The target was a TF-B3 domain-containing protein from Corchorus.

Target: MARISKRLSPKDVEESLAFPLPRILSVEEGEIFQLQVRDKSDQAWTFSCSIQQHQEMGLALTVGWLEFVGAKGIKADDEVILQGEFMGSQDMKLEFLIEVKRKIKLFGKDMWGNLV

Starting binder, a 90-residue minibinder: DPFERQMDRAFGSALDAVRRAIRAGDPRALARARNNFGVVAHLVITGLLQMEQEIERRGLGGPARARLARLSRKLMAYLREYREILRAAQ

Modelled complex:
Amino acid sequence: MARISKRLSPKDVEESLAFPLPRILSVEEGEIFQLQVRDKSDQAWTFSCSIQQHQEMGLALTVGWLEFVGAKGIKADDEVILQGEFMGSQDMKLEFLIEVKRKIKLFGKDMWGNLV
Amino acid sequence: DPFERQMDRAFGSALDAVRRAIRAGDPRALARARNNFGVVAHLVITGLLQMEQEIERRGLGGPARARLARLSRKLMAYLREYREILRAAQ
């Protein structure tokens, strides 16, 4: 089971979702693949993924998701979670699950609620 | 190395599916195979990033860094092979 999460920056919601690559990688920039994900409402989405130079991270894996951001009202400081099964299973699942959570303050305490 | 074995199995299967779809001339099969490759690539990249973060967090030394380097080179070879297969099919 592979799971990655990120607290979203302004650039993630305005341009593309970026994950740093391990620093020892040396790769050419460019589009690599398309990624299908499923949200908690059981809607399917397709994102273009590429390796691009990112000013703050260096080379990064970027995910073109702005239609999803707009449709779900996602904002900076929300937390995205991508989850897929790779390790420990002979039945490789062919889809990622995507969740987005938002911190809300309730009775003076921070809580995380599912946005999508 | 269990991660490396699963990586080799997953990429091997994904690349074989791409090759089969190209030979069959089946655009829908090719689209599915490319999406599956994308899932495998993203999972491996995520795993390698988590390894790098753990190495930095725990101050792990040369053996852990060497393993990350080896797995990272293997990932790059699979990505290169994927691009070459698609270019050859154009």

Every pose, contact and outcome below is a structure prediction model's opinion of the interface; none was measured at the bench.

## Mutant 1: L49F

L49 sat on helix 2 of the binder and packed against target P20. The mutation exchanged its branched aliphatic side chain for a larger, flat aromatic ring. The mutant was predicted to bind worse than the starting binder, which remained the running best. The model found no pose for F49 that it trusted, so there were no new contacts to read. The ring's extra size may have been hard to place here.

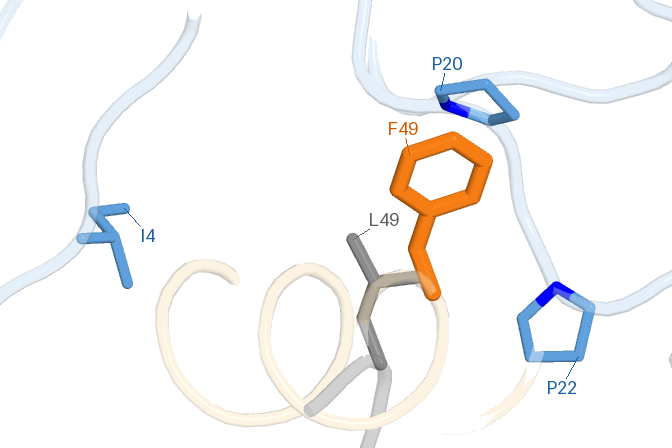
Close-up of L49F, with the old side chain in gray, the new one in orange and target residues I4, P20 and P22 in blue. The close-ups each come from a single predicted structure, whose polar contacts are dashed; the discussion ignores those that don't recur across predictions.

## Mutant 2: R34V, L43A, V44A

All three mutations fell on helix 2. R34 made only slight contact with target Q34. L43 packed on target G84, F86 and F96, and its neighbor V44 also packed on F86. Together, the changes removed a positive charge and trimmed two hydrophobic side chains. By the model, this mutant was less likely to bind, and the starting binder was kept. No reliable pose emerged. Lost hydrophobic bulk beside the phenylalanines is a plausible cause, but the three mutations were not separated.

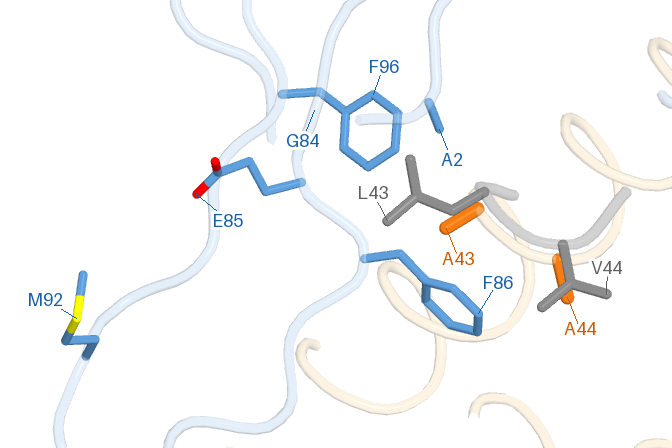
Close-up of L43A and V44A with target residues A2, G84, E85, F86, M92 and F96.

## Mutant 3: L48R

L48, on helix 2, lightly touched target P22. Arginine put a long, charged side chain in place of a greasy one. The mutation was predicted to diminish binding, leaving the starting binder as the running best. The model gave no dependable placement for R48. A likely reason is that a positive charge gains little beside a nonpolar proline.

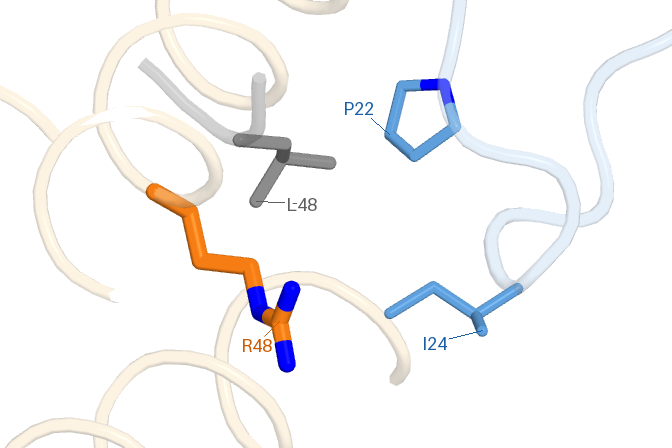
Close-up of L48R with target residues P22 and I24.

## Mutant 4: Q6R, T46I, G61S

Q6, on helix 1, packed on target F86 and M87. T46, on helix 2, packed on target I4, while G61, in a loop, had no steady contact with the target. Predicted binding was essentially unchanged, so the starting binder stayed in place. R6 kept only a light touch on F86, whereas I46 spread over A2, R3, I4 and F96. S61 still made no steady contact. The wider hydrophobic contact at 46 may have offset the weaker one at 6, though the combined result cannot show this.

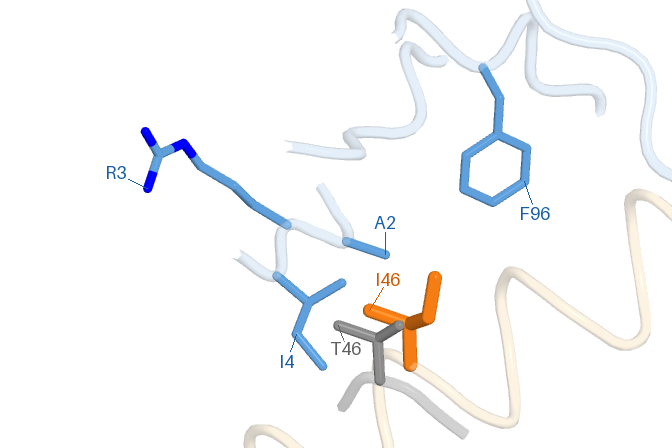
Close-up of T46I with target residues A2, R3, I4 and F96.

## Mutant 5: Y82K

Y82, near the end of helix 3, brushed against target I32 and F33. Lysine replaced its aromatic ring with a flexible, positively charged chain. The mutation was predicted to boost binding by a large margin, and this mutant became the running best. K82 formed a salt bridge with target E31. Binder R34 also paired with E31, and N35 now packed on F33, while L49 lost its contact with P20. Opposite charges meeting at E31 probably account for much of the gain.

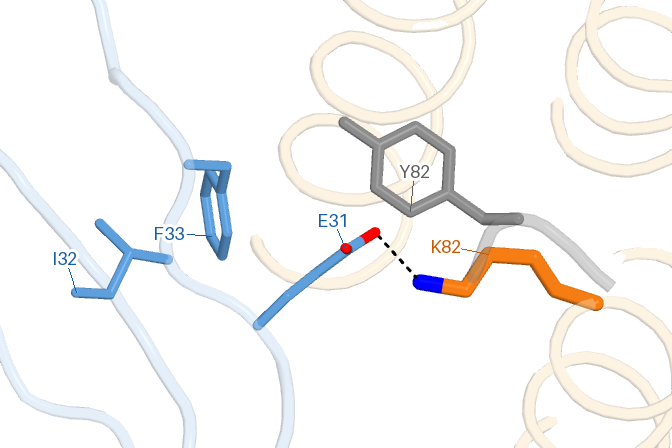
Close-up of Y82K with target residues E31, I32 and F33.

## Mutant 6: E56D

E56 lay toward the end of helix 2, without steady contact with the target. Aspartate kept the negative charge on a shorter side chain. Against the new running best, the model saw no real difference, and the mutation was not carried forward. D56 did form a salt bridge with target R23. Why this added pairing brought no predicted benefit is not evident from the contacts.

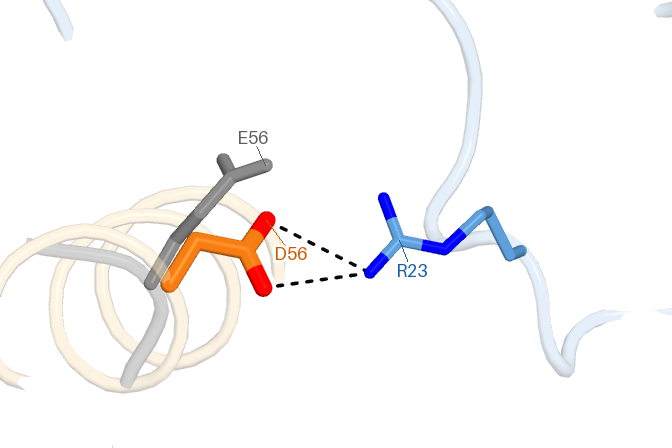
Close-up of E56D with target residue R23.

## Mutant 7: L68Y

L68, on helix 3, had no steady contact with the target. Tyrosine brought an aromatic ring and a hydroxyl group. The mutant was predicted to bind far worse, and the running best was unchanged. The model could not place the interface with confidence, and the old contacts do not explain so large a drop. Tyrosine's greater size and polarity may have been poorly tolerated.

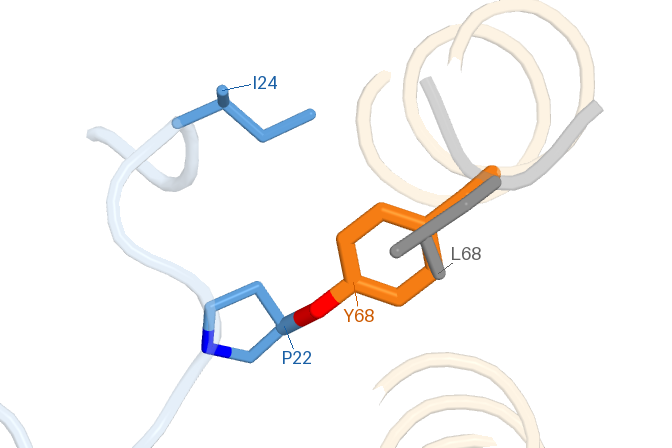
Close-up of L68Y with target residues P22 and I24.

## Mutant 8: L49Y

In the running best, L49 packed on target I4, F19, L21 and P22. Tyrosine at this helix 2 position was larger and more polar, with an aromatic ring. The model rated the two designs about equal, so L49 was retained. Y49 touched I4, P20 and P22 but no longer F19 or L21. Elsewhere, I45 lost L21 and I51, and S72 lost L25. The ring's own packing may have roughly balanced these losses.

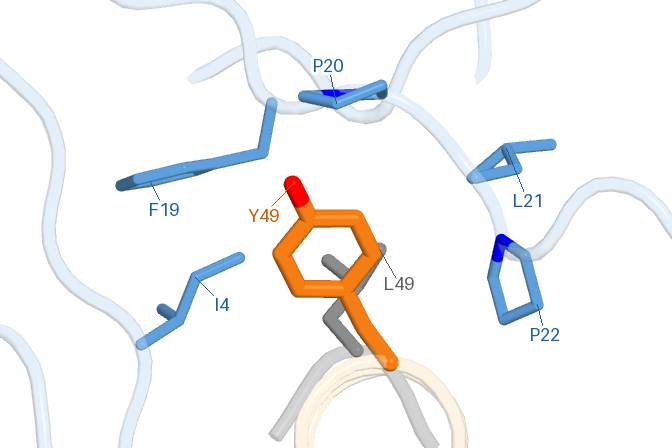
Close-up of L49Y with target residues I4, F19, P20, L21 and P22.

## Mutant 9: S72D

S72, a small polar residue on helix 3, packed on target L25. Aspartate added a negative charge. By the model, the mutant was less likely to bind, and the running best stood. Yet D72 gained local contacts, packing on L25 and S26 and hydrogen-bonding to S26, including its backbone. Meanwhile, E52 lost its hydrogen bond to the R23 backbone, R34 no longer packed on E31, and I45 left L21. These losses may have outweighed the local gains.

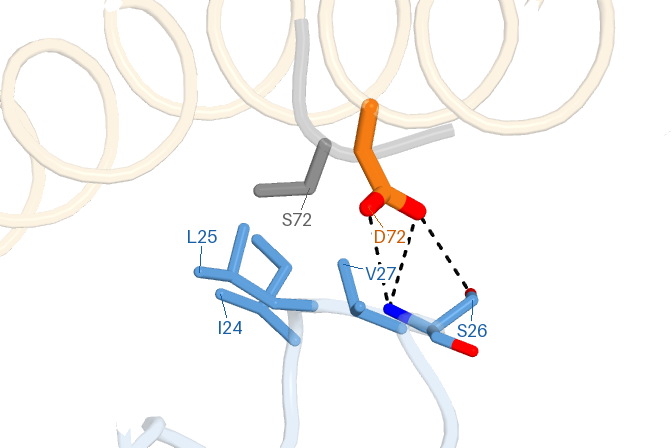
Close-up of S72D with target residues I24, L25, S26 and V27.

## Mutant 10: L43V

L43, midway along helix 2, packed on target G84, E85, F86 and F96. Valine was still hydrophobic but smaller. This single mutation was predicted to diminish binding, and the running best kept its leucine. V43 still reached E85, F86 and F96 but lost G84. The shorter side chain probably filled the space less well.

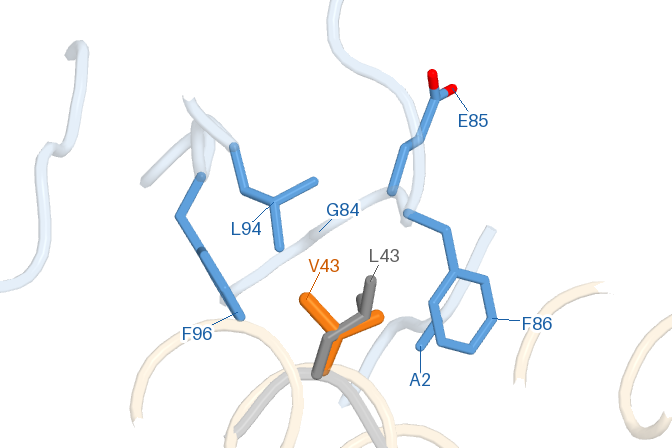
Close-up of L43V with target residues A2, G84, E85, F86, L94 and F96.

## Mutant 11: T46D, L75T, R83M

T46, on helix 2, packed on target A2, R3 and I4. On helix 3, L75 packed on L25, and R83 formed a salt bridge with E28. The mutations placed a negative charge at 46, a polar residue at 75 and an uncharged one at 83. The mutant was predicted to bind much worse, and nothing was carried forward. The binder shifted to a different pose. D46 only grazed its former partners, T75 moved to a faint touch on F86, and M83 had no steady contact. Loss of the R83–E28 charge pair may have contributed, but the mutations' effects cannot be divided.

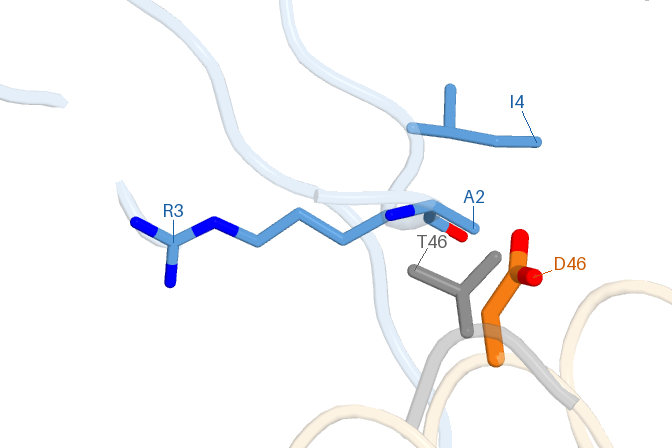
Close-up of T46D with target residues A2, R3 and I4, the old binder laid onto the new pose.

## Mutant 12: N35M, E52F, A69V

N35, on helix 2, packed on target F33 and Q34, and its side chain hydrogen-bonded to the Q34 backbone. E52, farther along that helix, packed on P22 and hydrogen-bonded to the R23 backbone. A69, on helix 3, lightly touched I24. All three positions received larger hydrophobic side chains. Predicted binding was worse, so the running best remained. M35 kept only Q34, F52 packed on P22 and I24, and V69 packed on I24. Both hydrogen bonds disappeared, as did the R34–E31 salt bridge. The added greasy contact probably did not repay those polar losses.

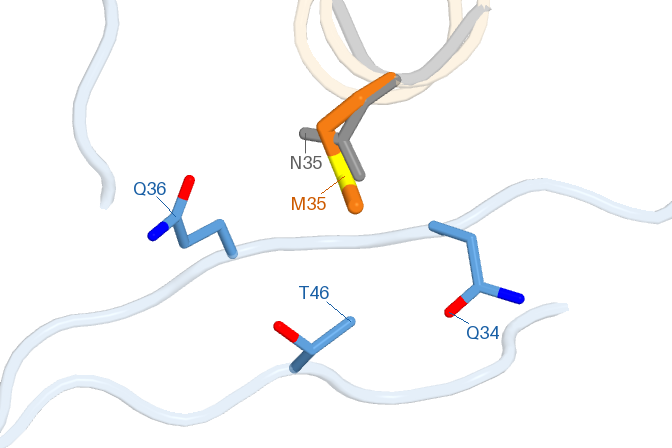
Close-up of N35M with target residues Q34, Q36 and T46, the old binder laid onto the new pose.

## Mutant 13: L48Y, L49F, M76L

On helix 2, L48 lightly touched target P22, while L49 packed on I4, F19, L21 and P22. M76, on helix 3, packed on L25, S26 and V27. The mutations introduced two neighboring aromatics and a shorter, branched side chain at 76. The model judged this mutant far less likely to bind, and the running best was kept. Y48 packed on P22, but F49 was left with P20 alone, and L76 moved to I24. Two adjacent bulky rings may have been hard to accommodate, although M76L could also have contributed.

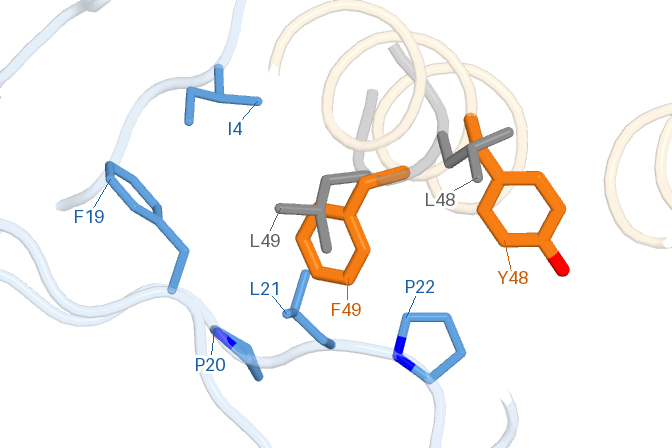
Close-up of L49F and L48Y with target residues I4, F19, P20, L21 and P22.

## Mutant 14: L43E, L49M, Q53S

All three mutations were on helix 2. L43 packed on target G84, E85, F86 and F96; L49 packed on I4, F19, L21 and P22. Q53 packed on I4, and its side chain hydrogen-bonded to the S5 backbone. Predicted binding fell sharply, and the running best did not change. E43 kept only F86 and F96, M49 held its old contacts and added L61, and S53 had no steady contact. A negative charge among phenylalanines and the lost hydrogen bond are both plausible causes.

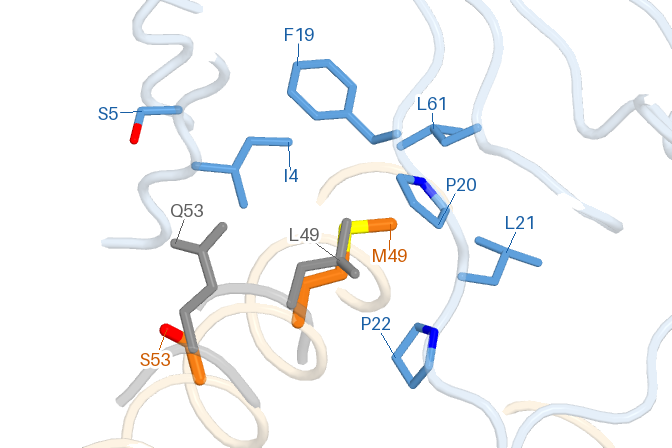
Close-up of L49M and Q53S with target residues I4, S5, F19, P20, L21, P22 and L61.

## Mutant 15: A10V, R34K, R83Y

A10, on helix 1, packed on target F86. R34, on helix 2, formed a salt bridge with E31, and R83, on helix 3, formed one with E28. Valine added bulk, lysine preserved the charge at 34, and tyrosine removed it at 83. The mutant was predicted to bind far worse, so all three original residues stayed. With no trustworthy pose, the new contacts could not be judged. Losing the charge opposite E28 may have hurt, but the set does not identify a culprit.

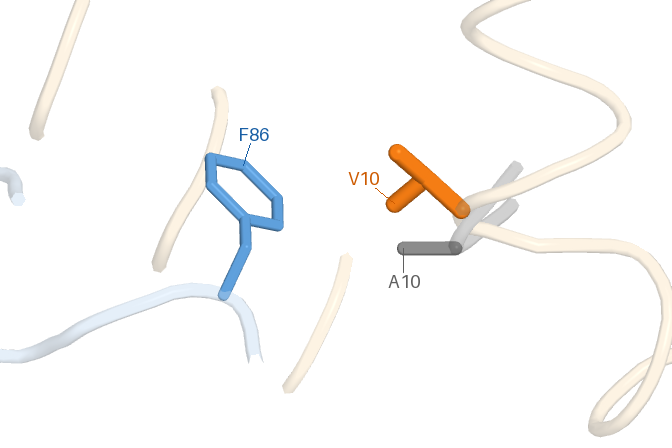
Close-up of A10V with target residue F86, the variant laid onto the earlier design's pose.

## Mutant 16: N35Y

N35 packed on target F33 and Q34 and hydrogen-bonded through its side chain to the Q34 backbone. Tyrosine replaced this compact amide with a large aromatic ring. This mutation alone was predicted to diminish binding greatly, and N35 was retained. Y35 packed on Q34 and Q36, but the backbone hydrogen bond was gone. R34 also lost its salt bridge with E31, and V39 left F33. The bulkier ring probably disturbed this neighborhood.

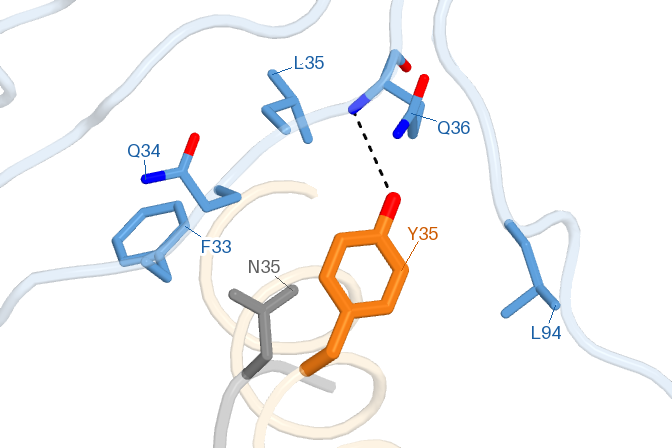
Close-up of N35Y with target residues F33, Q34, L35, Q36 and L94.

## Mutant 17: G38N, H42A, E56D

G38 and H42 were on helix 2; G38 lightly touched target F33, while H42 packed on F33, L35, C49, L61 and F96. E56, farther along, had no steady contact. The mutations added an amide at 38, cut 42 back to a methyl group and shortened the acid at 56. The mutant was predicted to bind better and became the running best. N38 packed on F33 and hydrogen-bonded to E31; A42 kept only F33, and D56 barely met R23. The new polar contact at E31 may have helped. E56D had made no clear difference alone, but G38N and H42A were not separated.

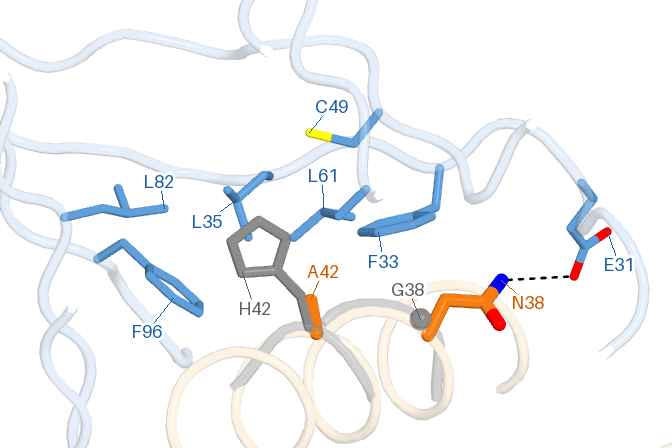
Close-up of H42A and G38N with target residues E31, F33, L35, C49, L61, L82 and F96.

## Mutant 18: M7F, N38T, G47L

M7, on helix 1, lightly touched target F86. On helix 2, N38 hydrogen-bonded to E31 and packed on F33, while G47 brushed A2. The mutations introduced an aromatic ring, a shorter polar side chain and a bulky aliphatic one. The model predicted much worse binding, and the running best was unchanged. F7 had no steady contact, T38 kept F33 but lost E31, and L47 packed on A2. N35 also left F33, V44 left F86, and T46 left R3. The lost E31 hydrogen bond is one possible reason among several.

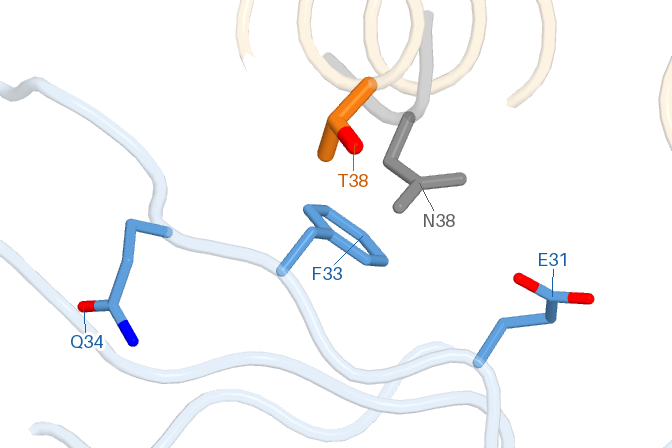
Close-up of N38T with target residues E31, F33 and Q34.

## Final design

The best design overall was mutant 17, which carried Y82K, G38N, H42A and E56D. It was predicted to bind far better than the starting binder.

Final binder: DPFERQMDRAFGSALDAVRRAIRAGDPRALARARNNFNVVAALVITGLLQMEQEIDRRGLGGPARARLARLSRKLMAYLREKREILRAAQ

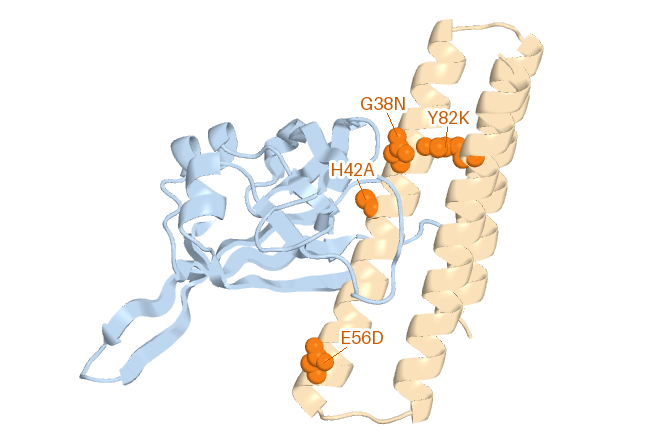
The whole final complex, with the target in pale blue, the binder in pale orange and the side chains that differ from the start as orange spheres.

## What this target wants from a binder

The predictions favor positive charge facing target E31. K82 gave the clearest single gain, and R34 shared the same partner. N38 added a hydrogen bond there, though its benefit was never isolated. R83 can likewise pair with E28, but it was lost only in groups.

Position 43 favors leucine against G84, F86 and F96. Valine alone was worse, and the groups containing alanine or glutamate also fell. Position 49 suits leucine; tyrosine was tolerated, while phenylalanine was worse alone in the starting binder.

Position 35 favors asparagine, which can pack on F33 and hydrogen-bond to the Q34 backbone. Tyrosine there was strongly unfavorable. E52 and Q53 make similar backbone hydrogen bonds and seem worth keeping, though they were changed only in groups.

The predictions advise against arginine at 48, tyrosine at 68 and aspartate at 72. The last shows that extra local contacts do not guarantee better predicted binding. Position 56 appears permissive between glutamate and aspartate.